# Nanobody variants against a VapC9 PIN-like domain-containing protein

An exposed leucine, set among arginines and lysines, marks a helical site on the VapC9 PIN-like domain-containing protein of Candidatus Micrarchaeota. All structures and binding outcomes here are computed rather than measured.

Target: MLEAVLDTNFLMLAHQFHVDIFGELRELLGGYKAVTCEGVIRELQRLSLEKGDDSAAARYALKMLKMREVEVKSNAGEVDEWILEYCAKKGAVACTVDKELVEKLKKEGVRVVVLRGKSRLQLA

Starting nanobody: QVQLQESGGGLVQAGGSLRLSCVASGRIPDWILRVWFRQAPGKERKFVAAIWSHITDYAESVKGRFTISRDNAKNTVHLQMNSLKPEDTAVYYCHSLDFFDDEDYWGKGTQVTVSS

Structure prediction before any mutation:
Amino acid sequence: MLEAVLDTNFLMLAHQFHVDIFGELRELLGGYKAVTCEGVIRELQRLSLEKGDDSAAARYALKMLKMREVEVKSNAGEVDEWILEYCAKKGAVACTVDKELVEKLKKEGVRVVVLRGKSRLQLA
Amino acid sequence: QVQLQESGGGLVQAGGSLRLSCVASGRIPDWILRVWFRQAPGKERKFVAAIWSHITDYAESVKGRFTISRDNAKNTVHLQMNSLKPEDTAVYYCHSLDFFDDEDYWGKGTQVTVSS
Repeated sequence: MLEAVLDTNFLMLAHQFHVDIFGELRELLGGYKAVTCEGVIRELQRLSLEKGDDSAAARYALKMLKMREVEVKSNAGEVDEWILEYCAKKGAVACTVDKELVEKLKKEGVRVVVLRGKSRLQLA
Repeated sequence: QVQLQESGGGLVQAGGSLRLSCVASGRIPDWILRVWFRQAPGKERKFVAAIWSHITDYAESVKGRFTISRDNAKNTVHLQMNSLKPEDTAVYYCHSLDFFDDEDYWGKGTQVTVSS
């Protein structure tokens, strides 16, 4: 089954822009399984402790991850490096809005889902 | 309204161990972040450890010495504190963070004092 790997800022889009990221991924990819890693969870935990809009988005992301039963994988090293390696090895799609990471993923031949026009998801 | 009660604090010599418990009066869902904070005299409250589901995180100053865990059957979160140092002296607070930041659940705190 095709895997879609969700990074921290991508997960926060649901609250920030009122986007149904899981529904949009279903329409874009068809059958897929959502995954993330422990490092992303820890980033969301730290953001949840801050004040402001990012805190609310991070708390909502943690709820979504549990309610949607997103698989959380162990990762060694930095989150971005894990995403690159995992997606390249598994043929997974990466879901991120970090422009530097998008360019690195494209260089490795990884398909990337991004937010377009603050309202919908698109293959980059 | 969920209430949180900490216990297990006390006086301990440096190098010793303590185990803190935070009992909730009702169930707290797994998607709620559970947090330990501490506050030394005259200082701001500081993050110590967090748990969401089974995934933990720690402040750098306690990593490798402290372990956060949960017992969902007893509505309890624990903080195992090993290799205690005088700088760990503080009031330790249990905290649960709601999704909309509209309900902050804080315990009253438990004093931990680490003597030289």

Numbering is sequential along each chain, without an antibody scheme. Edits always refer to the binder, and the starting nanobody is the initial running best.

Variant 1. Think of p.Trp31Tyr, p.Ala50Gln and p.Asp101Glu as a predicted downgrade to binding. In CDR1, the smaller Tyr31 keeps target Lys66 but loses Lys63. In CDR2, Gln50 gains a hydrogen bond to target Gln45, while Glu101 in CDR3 loses a marginal contact with target Arg59. Binder Asp30 and Trp52 also stop resting against Lys66, which may outweigh the gains. The edits are dropped.

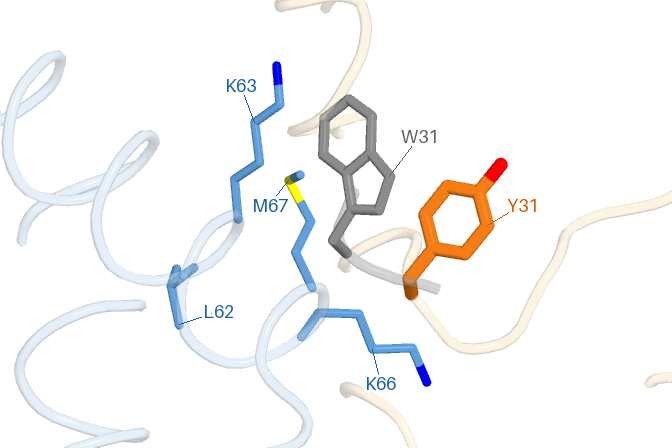
The p.Trp31Tyr edit, with the old side chain gray, the new one orange, and target Leu62, Lys63, Lys66 and Met67 blue. Each close-up shows one of several predicted models, with close polar atoms joined by dashes; a bond that most other predictions lack is treated as absent in the text.

Variant 2. If the binder takes on p.Trp52Ile and p.Ile55Val, its engagement with the target will likely be severely impaired. No reliable complex emerges, so the cause is uncertain. Trp52 previously covered target Ile41, Leu62, Leu65 and Lys66, and Ile55 lay against Glu38, Ile41, Arg42 and Val72. Neither edit is kept.

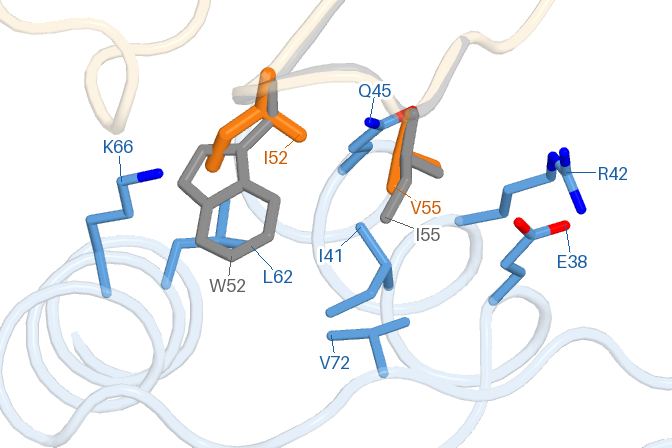
Edits p.Trp52Ile and p.Ile55Val laid onto the earlier pose, near target Ile41, Arg42, Leu62 and Lys66.

Variant 3. With p.Ile32Thr and p.Ile55Val, the binder is likely tighter than the running best. Position 32 stays out of the interface. The shorter Val55 retains target Glu38, Ile41 and Arg42 and its backbone hydrogen bond to Gln45. It yields target Val72 to binder His54, which also hydrogen-bonds to Glu38, possibly repaying a lost salt bridge between binder Asp30 and target Lys66. Both edits carry forward, and the tolerance of Val55 points to Ile52 as the trouble in variant 2.

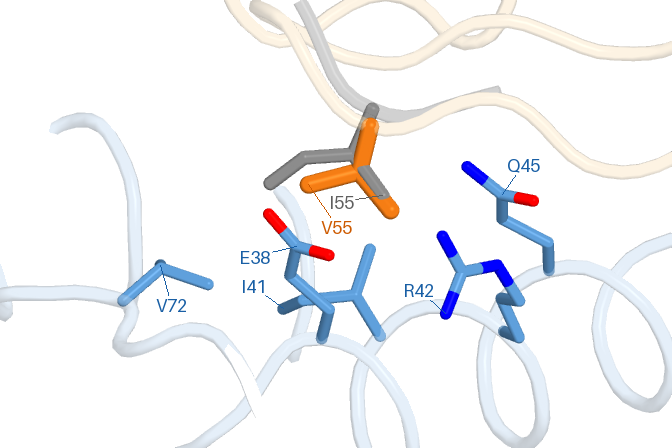
The p.Ile55Val edit beside target Glu38, Ile41, Arg42, Gln45 and Val72.

Variant 4. The takeaway for p.Leu97Val, p.Asp101Asn and p.Asp104Glu is that predicted binding improves. In CDR3, Val97 keeps target Arg59 but loses Leu49, and Asn101 makes no lasting contact. Glu104, a methylene longer than aspartate, now forms a salt bridge with Arg59. That pairing plausibly helps, though it is not tested alone. This becomes the running best.

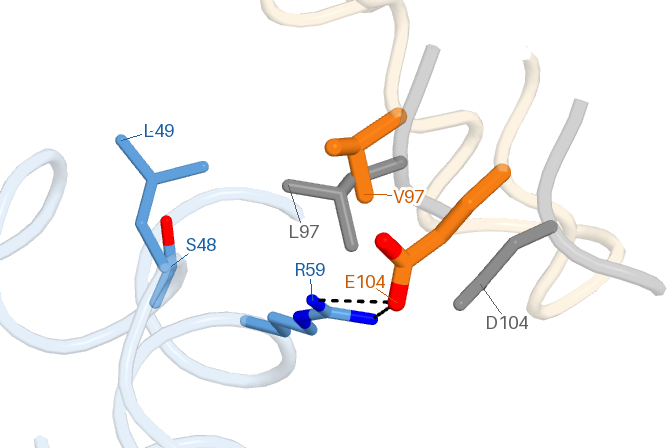
Edits p.Leu97Val and p.Asp104Glu with target Ser48, Leu49 and Arg59.

Variant 5. In the p.Leu33Ile, p.Tyr58Trp variant, modelled recognition of the target is much poorer. Leu33 in CDR1 lay against target Gln45 and Leu49, whereas the β-branched Ile33 meets Leu62 instead. Trp58 preserves the backbone hydrogen bond to target Arg46, but binder Val55 loses its bond to Gln45. Disturbed packing around Gln45 may be responsible. Both edits are discarded.

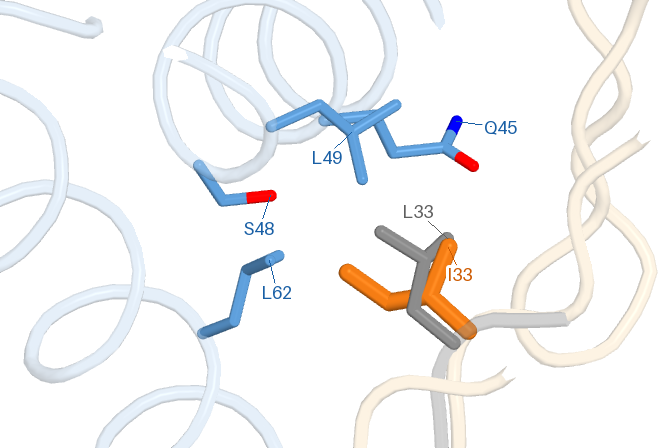
The p.Leu33Ile edit among target Gln45, Ser48, Leu49 and Leu62.

Variant 6. Think of p.Ala50His, p.Ile51Gln and p.Phe100Glu as a large predicted downgrade. His50 hydrogen-bonds to target Gln45 and presses against Leu49, which framework Phe47 of the binder no longer contacts, suggesting crowding. Position 51 still only grazes Gln45. Glu100 gives up the phenylalanine's packing with target Lys63 and Met67, merely brushing Lys63. The running best stands.

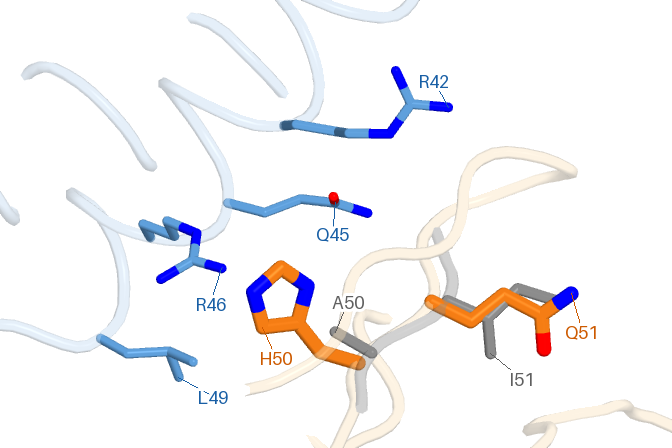
Edits p.Ala50His and p.Ile51Gln near target Arg42, Gln45, Arg46 and Leu49.

Variant 7. If the binder takes on p.Asp57Glu and p.Tyr58Phe, its engagement will likely be preserved. In CDR2, Glu57 keeps the contact with target Arg42 and the salt bridge to Arg46, and adds packing with the latter. Phe58 loses the backbone hydrogen bond to Arg46. Either acid seems to suit these arginines, but the edits are not retained.

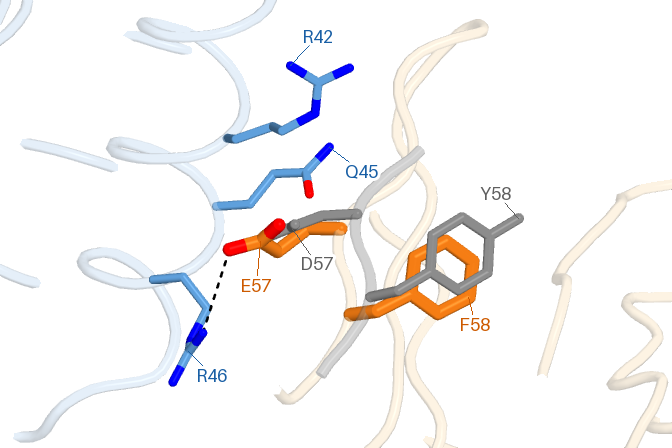
Edits p.Asp57Glu and p.Tyr58Phe with target Arg42, Gln45 and Arg46.

Variant 8. With p.Phe99Gln and p.Phe100Asp, the binder is likely on par with the running best. Gln99 keeps target Arg59 and exchanges Leu62 for Lys63. Asp100 replaces packing against target Lys63 and Met67 with a salt bridge to Lys63, while binder Trp31 and Trp52 gain contacts along that helix. These gains apparently offset the loss of both rings. The running best is unchanged.

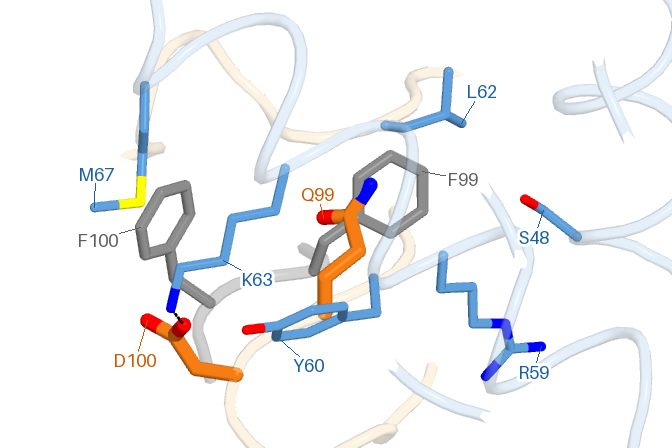
Edits p.Phe99Gln and p.Phe100Asp facing target Arg59, Leu62, Lys63 and Met67.

Variant 9. For p.Trp52Leu and p.Val97Leu, the takeaway is better predicted binding. Leu52 keeps target Gln45 but relinquishes Ile41 and Leu62, and the restored Leu97 contacts Arg59 as valine did. Binder Trp31 gains a hydrogen bond to the backbone of target Leu62, and Phe99 reaches Lys63. Removing the bulky indole may let these neighbors settle, and the contrast with Ile52 suggests that branching matters too. Both edits carry forward.

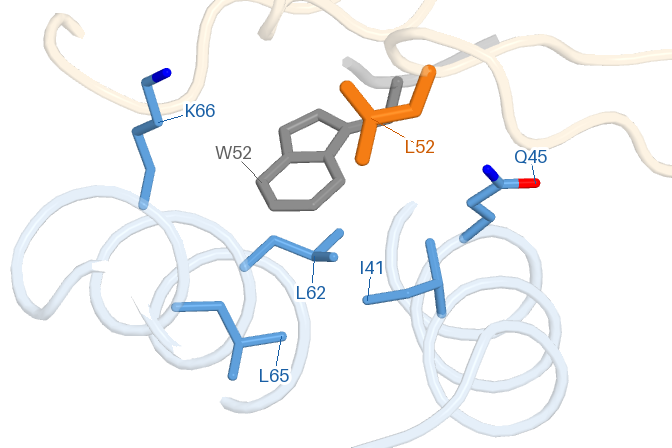
The p.Trp52Leu edit near target Ile41, Gln45, Leu62, Leu65 and Lys66.

Variant 10. In the p.Leu33Arg, p.Phe99Leu, p.Glu104Leu variant, computed recognition is far poorer. Arg33 adds hydrogen bonds to target Gln45, but Leu99 loses Lys63 and the uncharged Leu104 forfeits the Arg59 salt bridge. Binder Val35 also leaves target Leu49, Phe47 leaves Arg46, and Val55 loses its bond to Gln45. The new hydrogen bonds apparently cannot compensate, and the edits are dropped.

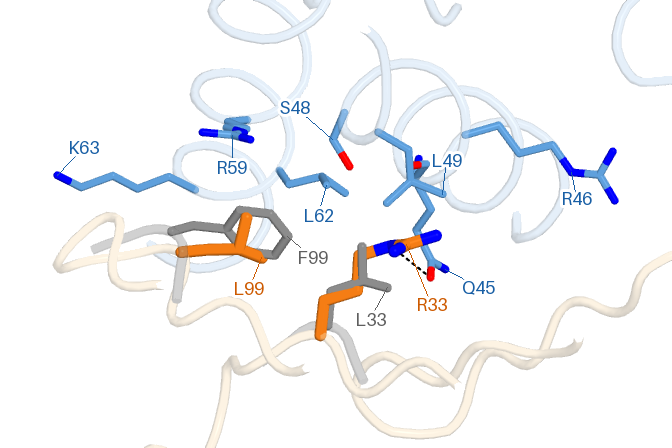
Edits p.Leu33Arg and p.Phe99Leu with target Gln45, Leu49, Arg59, Leu62 and Lys63.

Variant 11. Think of p.Ser53Ala, p.Phe99Pro and p.Phe100Leu as neutral for predicted binding. Position 53 remains out of contact. Pro99 keeps target Leu62 while losing Arg59 and Lys63, and Leu100 covers Lys63, Lys66 and Met67 as phenylalanine did. An aliphatic side chain seems sufficient against the methionine and the lysines' hydrocarbon stems. The edits are not adopted.

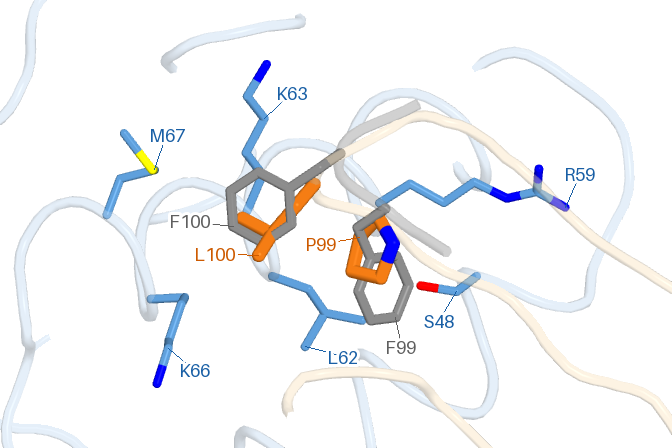
Edits p.Phe99Pro and p.Phe100Leu along target Arg59, Leu62, Lys63, Lys66 and Met67.

Variant 12. If the binder takes on p.Leu33Arg and p.Phe100Leu, its engagement will likely be greatly impaired. Arg33 keeps target Leu49 but trades Gln45 for a hydrogen bond to Ser48. Leu100 retains only target Lys66, and the salt bridge from binder Glu104 to Arg59 disappears. Since Leu100 is tolerated in variant 11, the long, positive Arg33 is the likelier cause on this basic surface. Neither edit is kept.

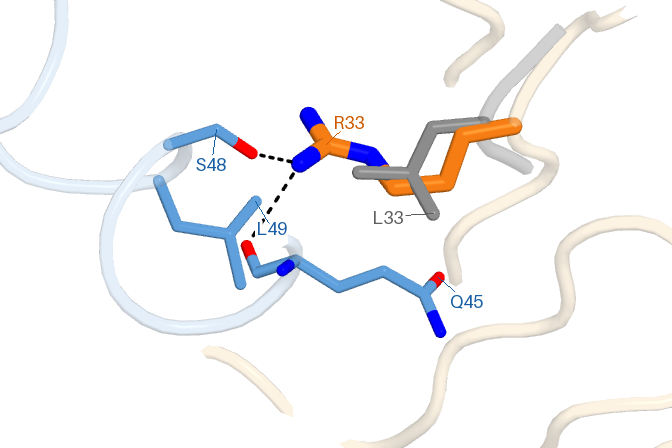
The p.Leu33Arg edit beside target Gln45, Ser48 and Leu49.

Variant 13. With p.Tyr58Leu, p.Ala59Trp and p.Leu97Lys, the binder is likely far looser than the running best. The prediction settles on no dependable arrangement, so there are no new contacts to explain it. Lys97 could repel target Arg59, which leucine contacted, and the other edits alter residues that met target Arg46. All are discarded.

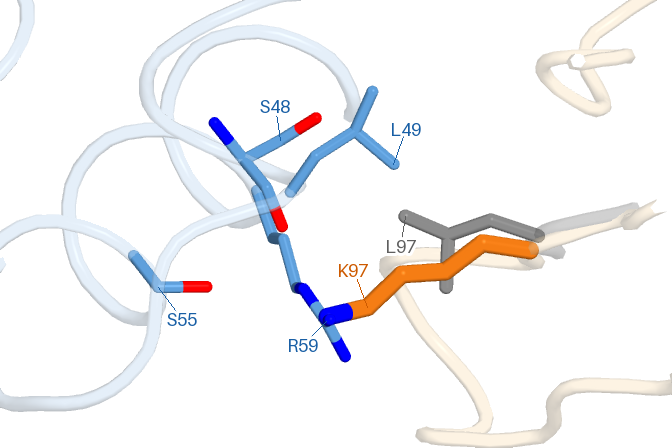
The p.Leu97Lys edit laid onto the earlier pose, near target Ser48, Leu49, Ser55 and Arg59.

Variant 14. The takeaway for p.Ile51Arg and p.Phe99Tyr is that predicted binding deteriorates sharply. The binder cannot be placed reliably, leaving the cause open. Ile51 only skimmed target Gln45, so arginine might disturb the nanobody's own packing. Tyr99 adds a hydroxyl to a ring that lay against target Arg59, Leu62 and Lys63. The running best remains.

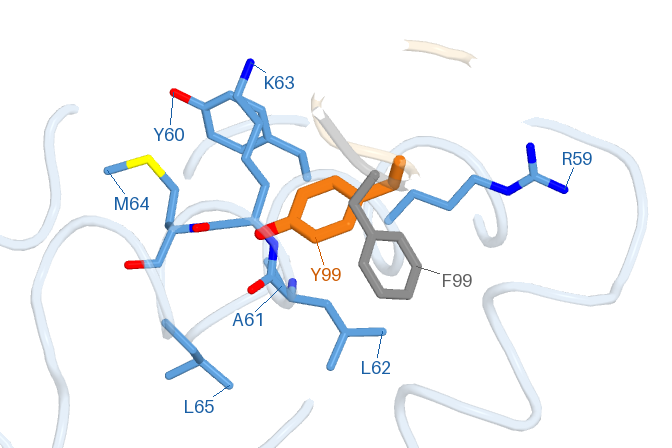
The p.Phe99Tyr edit laid onto the earlier pose, beside target Arg59, Tyr60, Leu62 and Lys63.

Variant 15. In the p.Leu33Phe, p.Ala50Thr, p.Phe99Tyr variant, modelled recognition is much weaker. Phe33 keeps target Gln45 but swaps Leu49 for Ser48 and Leu62. Thr50 meets Gln45 more fully than alanine, and Tyr99 keeps the phenylalanine's partners. Binder Asp30 regains its salt bridge to target Lys66, but Trp31 loses both Lys66 and its hydrogen bond to Leu62, perhaps displaced by the ring at 33. The edits are dropped.

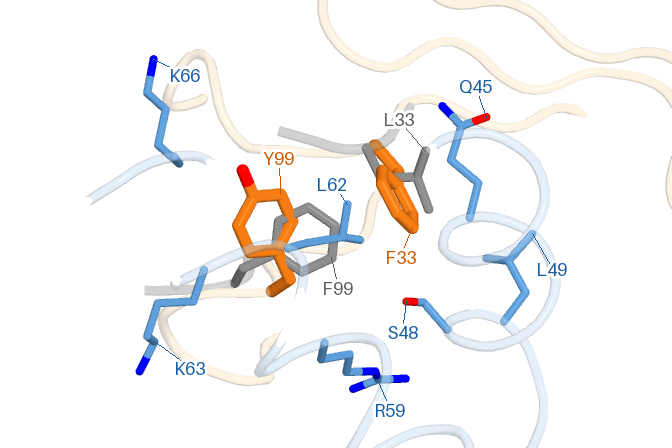
Edits p.Leu33Phe and p.Phe99Tyr with target Gln45, Leu49, Arg59, Leu62 and Lys63.

Variant 16. Think of p.Leu33Lys and p.Thr56Ile as a major predicted downgrade. Lys33 keeps the leucine's partners and hydrogen-bonds to target Ser48 and the Gln45 backbone. Ile56 loses the backbone hydrogen bond to target Arg42. As in variant 10, binder Val35, Phe47 and Val55 lose interactions around Gln45 and Leu49, suggesting that a long cation at 33 unsettles this patch. Neither edit is retained.

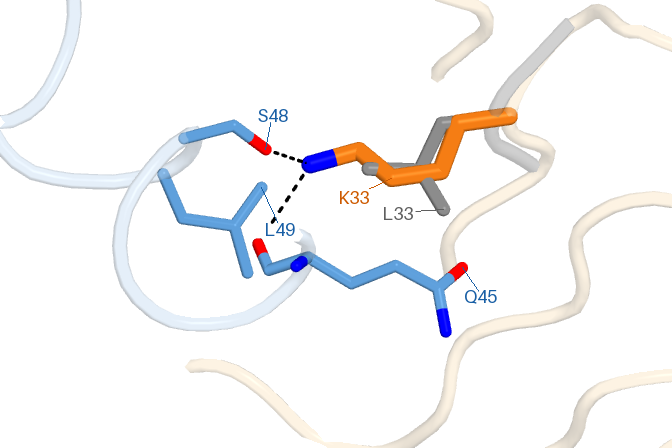
The p.Leu33Lys edit beside target Gln45, Ser48 and Leu49.

The overall best is variant 9, with a confidently modelled interface and far better predicted binding than the start. It carries p.Ile32Thr, p.Trp52Leu, p.Ile55Val, p.Asp101Asn and p.Asp104Glu.

Final nanobody: QVQLQESGGGLVQAGGSLRLSCVASGRIPDWTLRVWFRQAPGKERKFVAAILSHVTDYAESVKGRFTISRDNAKNTVHLQMNSLKPEDTAVYYCHSLDFFNDEEYWGKGTQVTVSS

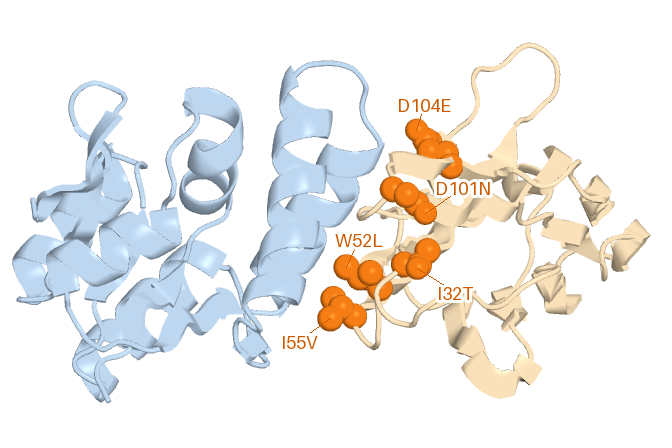
The final complex, with the target pale blue, the binder pale orange and side chains that differ from the start as orange spheres.

The predictions favor nonpolar cover for target Leu49, supplied by binder Leu33, Val35, Phe37 and Phe47. Around target Glu38 to Arg46, they favor compact Leu52 and Val55, a hydrogen bond from His54, and backbone hydrogen bonds from positions 55, 56 and 58. Acids at binder 57 and 104 pair with target Arg46 and Arg59, and leucine or valine at 97 suits Arg59. Binder Trp31, Phe99 and Phe100 cover the target helix from Arg59 to Met67, although 99 and 100 accept some nonaromatic replacements.

The predictions disfavor replacing binder Leu33, enlarging Ala50, putting polar residues at 51 or isoleucine at 52, and adding positive charge against this basic face, though each was tested only alongside other edits. New hydrogen bonds to target Gln45 or Ser48 appear not to repay disruption of the surrounding packing.